# Interface mutations in a minibinder against an NlpC/P60 domain-containing protein

The target was an NlpC/P60 domain-containing protein from Candidatus Omnitrophota.

Target sequence, possibly a single domain: MQTTEQLSEIRGVSVGTGKAHLRDVEQFIIGKYLGLPYRHRGRSLEGLDCWGFLKLVYADLGVRLFDIEDLEYSKIWGAQGKDYFKEHYFHDWVSVKTPEMLDGVLFVNSRKIANHAGIILSNGRFIHCARPGVIISRINDPSWQTKIEGFYRLKDRIC

Starting minibinder: MTLELTLEQAQEFVMTAIDKDFDVITNIGTREDGSRPLRVEMTNPEKAIDVTIPLKKKNGKLF

Folding the sequences together gives this model.
Amino acid sequence: MQTTEQLSEIRGVSVGTGKAHLRDVEQFIIGKYLGLPYRHRGRSLEGLDCWGFLKLVYADLGVRLFDIEDLEYSKIWGAQGKDYFKEHYFHDWVSVKTPEMLDGVLFVNSRKIANHAGIILSNGRFIHCARPGVIISRINDPSWQTKIEGFYRLKDRIC
Amino acid sequence: MTLELTLEQAQEFVMTAIDKDFDVITNIGTREDGSRPLRVEMTNPEKAIDVTIPLKKKNGKLF
């Protein structure tokens, strides 16, 4: 059984509300997503990639994120060596210096090209869908901290 | 310490640990038997708890 449409009931819980509301959102995200498997271009609970995870989490909160799957795939990924991930997915976000709950964290590969993202949680943690699946990691973990490009917050809320 | 939990139980375990203000992180591996151990680390005292989450499919869906 899925917890079907209690999702609409949490859409009123928004970024920047009191800590009690954010704890409930954090627990909901973990309860729904932790341990789910990775799938390249995955956009469902049966498999997610990093952006698919952010998209589904924000959809649960009533916010529709841009998705590159809505565009012709070859135009975007055929231009290797370009920072297309950041330019397309994070266009509607603003850089922030101090991350807050639900902010995005953006990571770069060894060539300093953005290619991975996660959602900020409490106590210096973030939740993200990496190759092993949806996991919780620490921002100050050396394997992640050295790859951080920056922290981001949506300019607007839609829905 | 190794716990054999369903995915739902592992999620509840992690939420309980966070609710009690433990500093929790997770990691996922894959064993030869197809299970996906979920390593849960808690700070102070720092202890690793391996939680096994089986990756199973039924009718083409994960559960």

All structures and binding outcomes described here came from prediction rather than measurement.

## The first helix and the adjoining strand

In round 1, the binder bearing F22Y+V24S was predicted to bind less strongly than the starting design, which remained the current lead. Binder F22, in a loop, had grazed target R125, and binder V24, in the second strand, had grazed target I136. The variant could not be placed reliably on the target, and such marginal contacts did little to explain why.

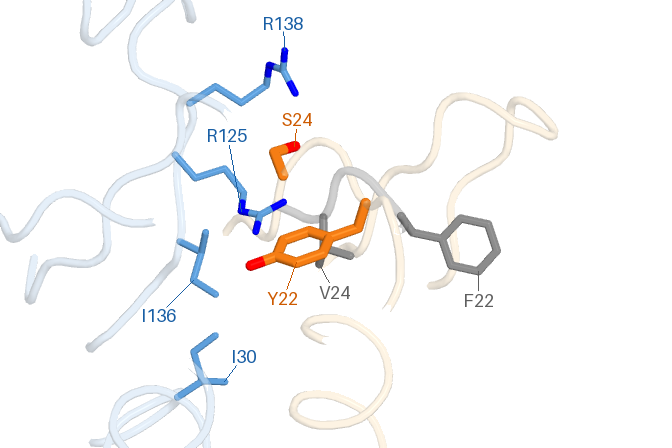
F22Y+V24S overlaid on the lead's pose, with old side chains gray, new ones orange, and target I30, R125, I136 and R138 blue. Dashes in these pictures mark polar contacts in a single prediction; some don't hold up in repeat predictions, and the text doesn't count them.

Owing to V24A+I25A+I28Q in round 2, the modelled complex weakened. Of these second-strand residues, V24 had scarcely reached the target and I25 had no stable contact, whereas I28 had rested on target P132. No dependable binding mode emerged, perhaps because removing β-branched side chains both destabilized the strand and left target P132 without a nonpolar partner.

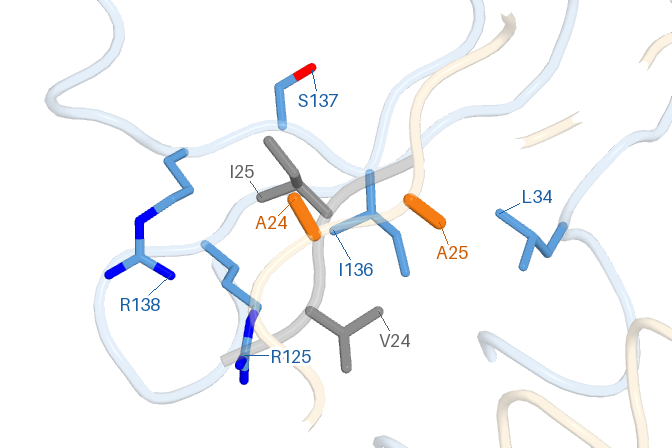
V24A+I25A near target L34, R125, I136, S137 and R138.

When edited by L7Y+M15T+I18D in round 3, the binder was expected to bind less strongly. In its first helix, L7 had lacked a consistent partner, M15 had lain against target Q27 and I30, and I18 against target R125. The variant's placement was uncertain. Although aspartate can pair with arginine, the loss of hydrophobic surface at positions 15 and 18 may have mattered more.

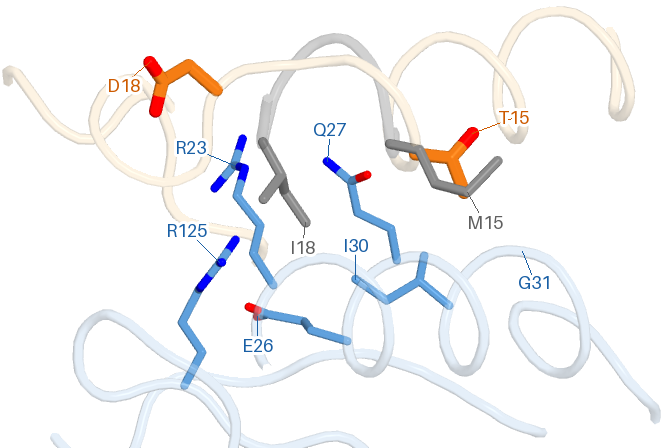
M15T+I18D with target R23, E26, Q27, I30, G31 and R125.

With V14E+F22Y introduced in round 4, predicted affinity fell. Binder V14, on the first helix, had sat against target I30 and L34, and the variant found no convincing pose. Burying a carboxylate between these aliphatic side chains would probably be costly, although F22Y, shared with round 1, may also have contributed.

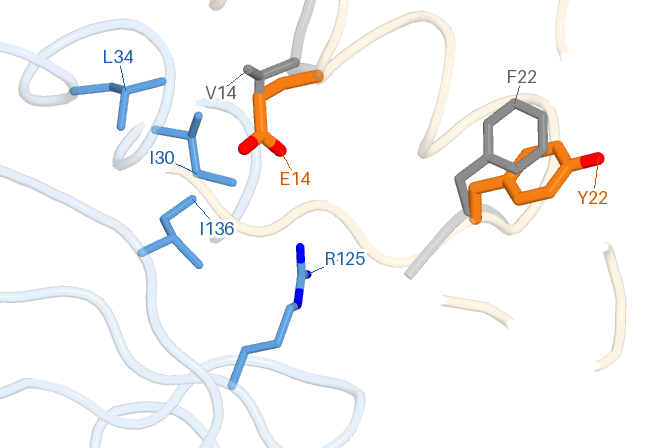
V14E+F22Y beside target I30, L34, R125 and I136.

Bearing Q11Y+M15I+F22S in round 5, the binder was predicted to bind with about unchanged strength, and the mutations were not retained. Binder Q11, in the first helix, had contacted target G31; Y11 also lay against target L34 and hydrogen-bonded to its backbone. Binder I15 kept methionine's partners, target Q27 and I30, while S22 and V24 formed backbone hydrogen bonds with target R125. Binder I28 and L38 gained packing against target G35 and L34, respectively, but V14 lost target I30. The added contacts thus brought no net predicted benefit.

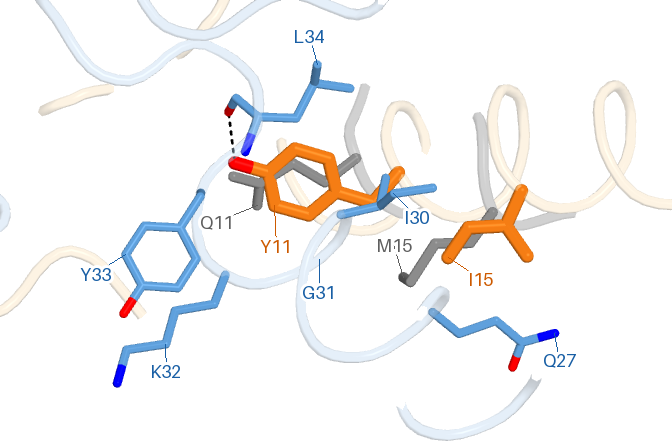
Q11Y+M15I against target Q27 and I30 through L34.

Owing to M15Y+V24Y in round 6, the computed complex weakened. Binder M15 had fitted against target Q27 and I30, with V24 at the fringe of target I136. Rigid aromatic rings may have been too bulky at either site, but the variant's pose was too uncertain to show a clash.

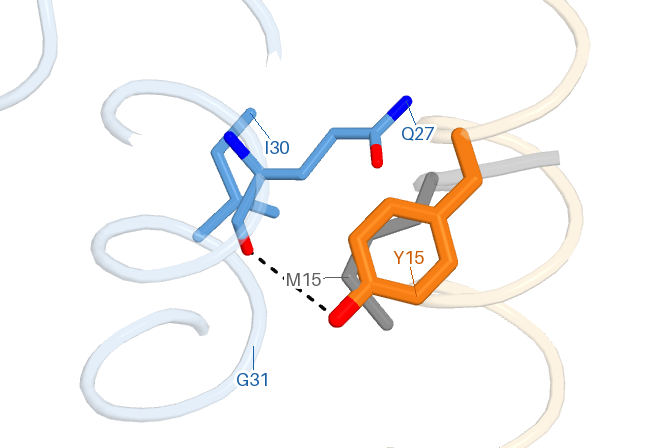
M15Y facing target Q27, I30 and G31.

Once edited by I18L+L38A in round 7, the binder was expected to hold the target less tightly. Binder I18 had leaned on target R125, while L38, in the third strand, had only brushed target L34. No reliable pose remained. Altered branching at position 18 or weaker internal packing around the small A38 could have been responsible.

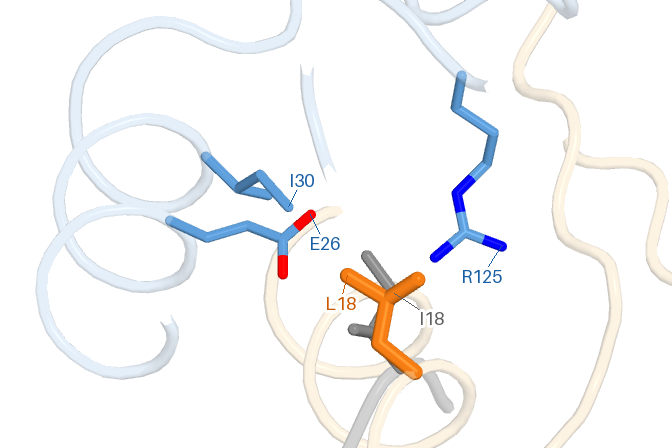
I18L near target E26, I30 and R125.

With M15Y+F22D+D23W introduced in round 8, modelled affinity fell. Tryptophan removed the charge through which binder D23, in the second strand, had formed a salt bridge with target R138. A new aspartate in the adjacent loop apparently did not compensate, as the variant had no well-defined placement. The recurrence of M15Y prevented assigning the loss to the salt bridge alone.

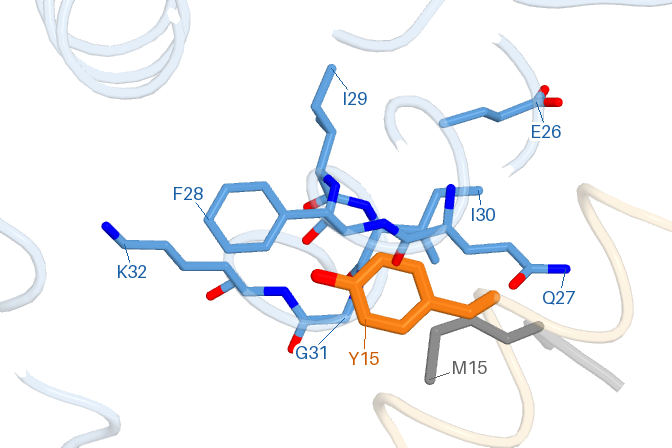
M15Y overlaid on the lead's pose, alongside target E26 through K32.

Bearing Q11E+D19H in round 9, the binder was predicted to bind less strongly. On its first helix, Q11 had touched target G31, and D19 had formed a salt bridge with target R23. The variant did not dock convincingly. Histidine gave up the negative charge needed for that pairing, and glutamate may have been repelled by backbone carbonyls around target G31.

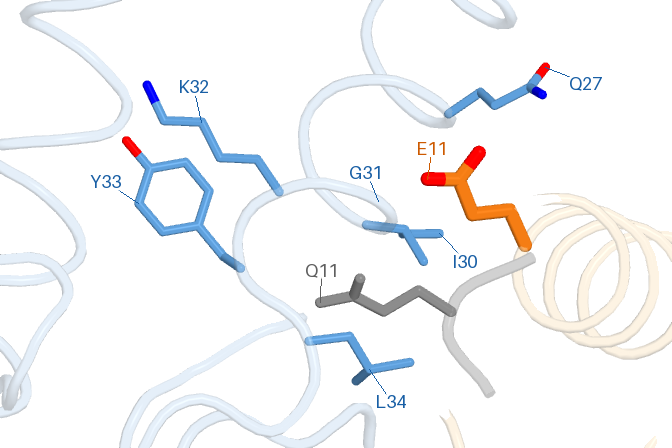
Q11E beside target Q27 and I30 through L34.

## The second strand and target residues 132–138

Owing to Q9E+I25T in round 10, the predicted complex strengthened, and this variant became the current lead. Binder position 9, in the first helix, had no persistent target contact before or after. Unlike I25, however, T25 settled against target S137 and R138. The pose shifted, with binder M15 gaining a backbone hydrogen bond to target Q27 and binder I28 reaching target G35. A small polar residue plausibly suited the serine and arginine better than isoleucine had, though an indirect effect of E9 was not excluded.

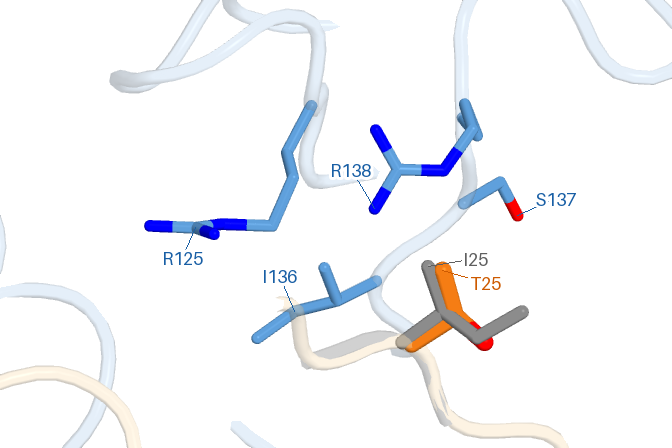
I25T with target R125, I136, S137 and R138.

When this lead was edited by L7F+T25V in round 11, it was expected to bind far less strongly. In the shifted pose, binder L7 had contacted target G35, and T25 had met target S137 and R138; the variant could not be positioned with confidence. Valine resembles threonine in shape but lacks its hydroxyl, suggesting that polarity mattered, although the larger F7 might also have crowded the target loop.

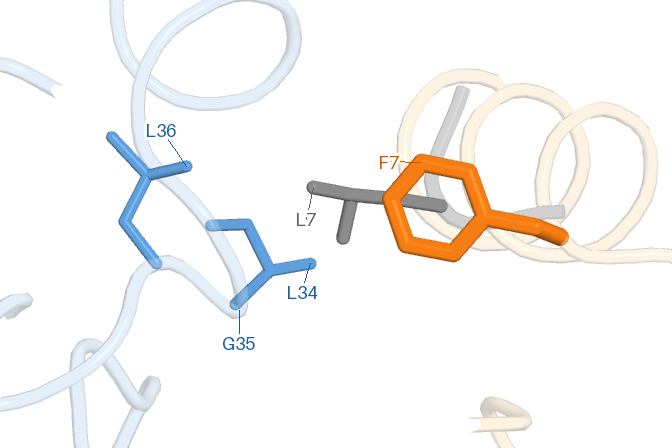
L7F overlaid on the lead's pose, near target L34, G35 and L36.

With I28D+L55I introduced in round 12, predicted affinity fell sharply. Binder I28 had nestled among target G35, P132, G133 and I135, whereas L55, in the fourth strand, had no lasting target contact. No credible pose was found. This largely nonpolar patch probably offered aspartate little return for shedding its water, an interpretation consistent with the earlier loss involving I28Q.

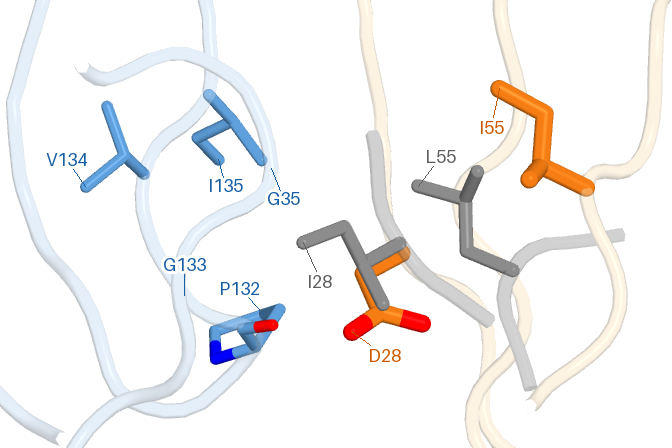
I28D+L55I, shown with target G35 and P132 through I135.

Bearing T26L+L55Q in round 13, the binder was predicted to bind much less strongly. Binder T26 had packed against target L34 and paired backbone to backbone with target I136, while its side chain also hydrogen-bonded to the I136 backbone. Leucine lacks that hydroxyl, and its bulk may have disturbed the strand pairing. The variant's placement was unresolved, and L55Q could separately have affected the binder's fold.

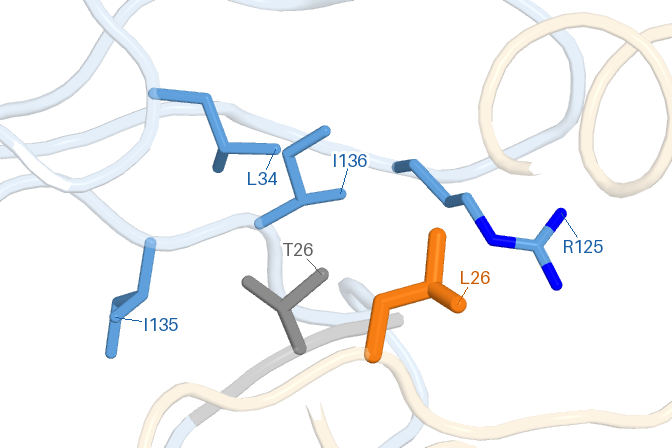
T26L among target L34, R125, I135 and I136.

## The contacts on either side of target L34

Owing to Q11T+M15A in round 14, the modelled complex weakened greatly. In the current lead, binder Q11 had contacted target G31 and L34 and hydrogen-bonded to the L34 backbone, while binder M15 had covered target Q27, I30 and G31. Both replacements were shorter and may have failed to span the gap between the helices; no trustworthy pose was obtained.

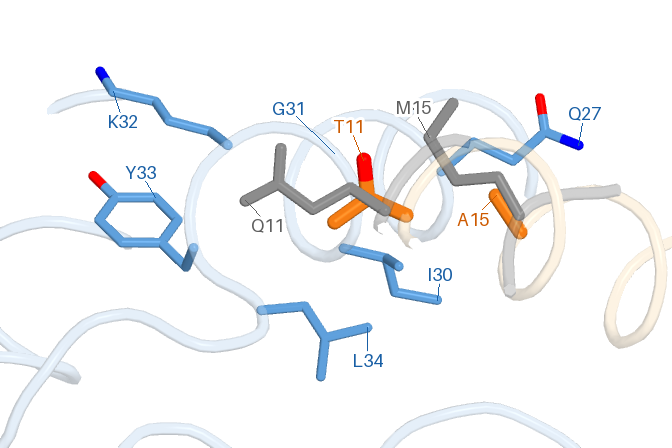
Q11T+M15A opposite target Q27 and I30 through L34.

After editing by V24Q+T25L in round 15, the binder was expected to bind far more weakly. Binder V24 had only skimmed target R125 and I136, whereas T25 had lain against target S137 and R138. The variant had no settled binding mode. As in round 11, a hydrophobic replacement for T25 accompanied a large loss, but every variant that altered V24 had also fared worse, so either mutation could have contributed.

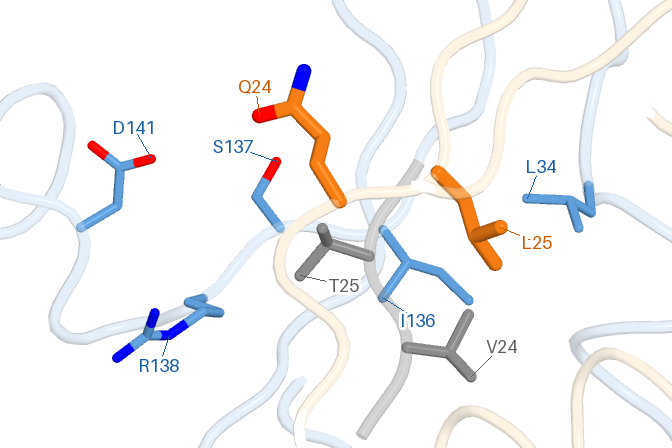
V24Q+T25L near target L34, I136, S137, R138 and D141.

With Q11R+N44T introduced in round 16, predicted affinity rose markedly, and both mutations passed into the current lead. Where binder Q11 had hydrogen-bonded to the backbone of target L34, R11 bonded to the backbones of target G31, K32 and L34 and packed against each. Carbonyls exposed at the end of a helix are good partners for a long, positively charged donor, which offered a likely explanation. Binder position 44, in the third strand, had no stable target contact in either form, but its effect was not tested separately. Binder T26 gained packing against target I136, while binder L7 and V14 lost target G35 and I30, respectively.

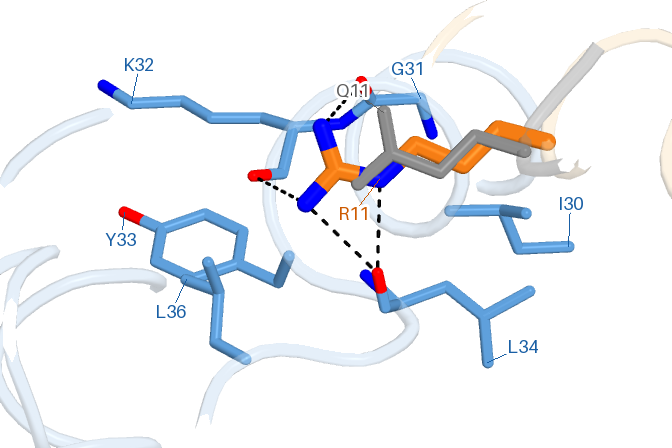
Q11R beside target I30 through L34 and L36.

Bearing M15I+N27R+P54L in round 17, the binder was predicted to bind more strongly and became the current lead. Binder I15 stayed against target Q27 and I30, but lacked M15's contact with target G31 and its backbone hydrogen bond to Q27. Binder N27, in the second strand, had grazed target P132 and I135, and R27 grazed only I135; position 54, in the fourth strand, still had no regular partner. Elsewhere, binder R36 and L38 gained packing against target P132 and L34, respectively, while T26 lost its packing against target I136. The mutated residues' own contacts did not explain the gain, which may have been indirect.

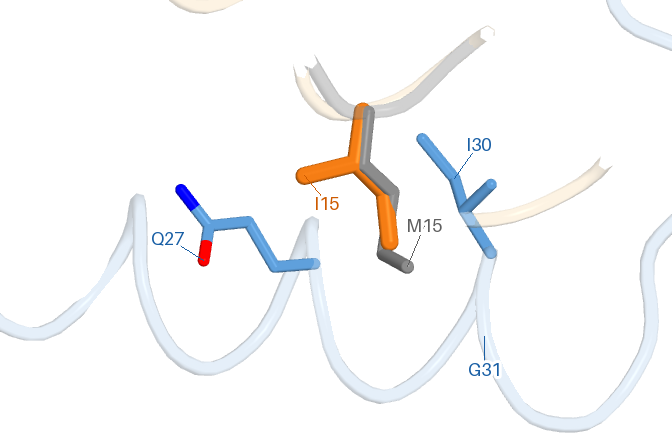
M15I facing target Q27, I30 and G31.

## The interface as a whole

The round 17 design was the best overall and was predicted to bind far more strongly than the start. It carried Q9E+Q11R+M15I+I25T+N27R+N44T+P54L.

Final sequence: MTLELTLEEAREFVITAIDKDFDVTTRIGTREDGSRPLRVEMTTPEKAIDVTILLKKKNGKLF

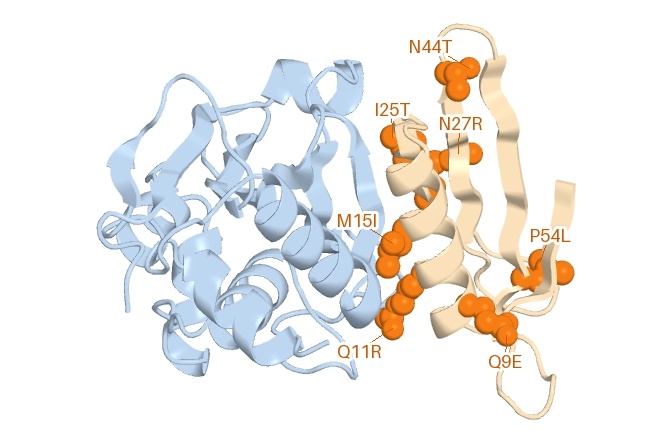
The final complex, with the target pale blue, the binder pale orange and side chains that differ from the start as orange spheres.

Because mutations always came in groups, preferences at individual positions remained inferences. On the binder's first helix, the predictions favored arginine at position 11, donating hydrogen bonds to the target backbone at G31, K32 and L34. They also favored moderately sized hydrophobic residues along that face: V14 against target L34, I15 against target Q27 and I30, and I18 against target R125. Binder D19 supplied a polar contact, ultimately a hydrogen bond to target Q27.

Along the second strand, the predictions favored aspartate at position 23 for salt bridges with target R125 and R138, threonine at 25 against target S137 and R138, threonine at 26 for hydrogen bonding to the target I136 backbone, and isoleucine at 28 in the patch around target P132. Binder R36, in a loop, added packing and a hydrogen bond to the backbone of target P132, and L38 helped cover target L34.

The predictions disfavored variants that placed acidic residues at binder positions 11, 14, 18 or 28, put tyrosine or a small residue at 15, replaced V24, removed the carboxylates at 19 or 23, or exchanged the threonines at 25 or 26 for purely hydrophobic side chains.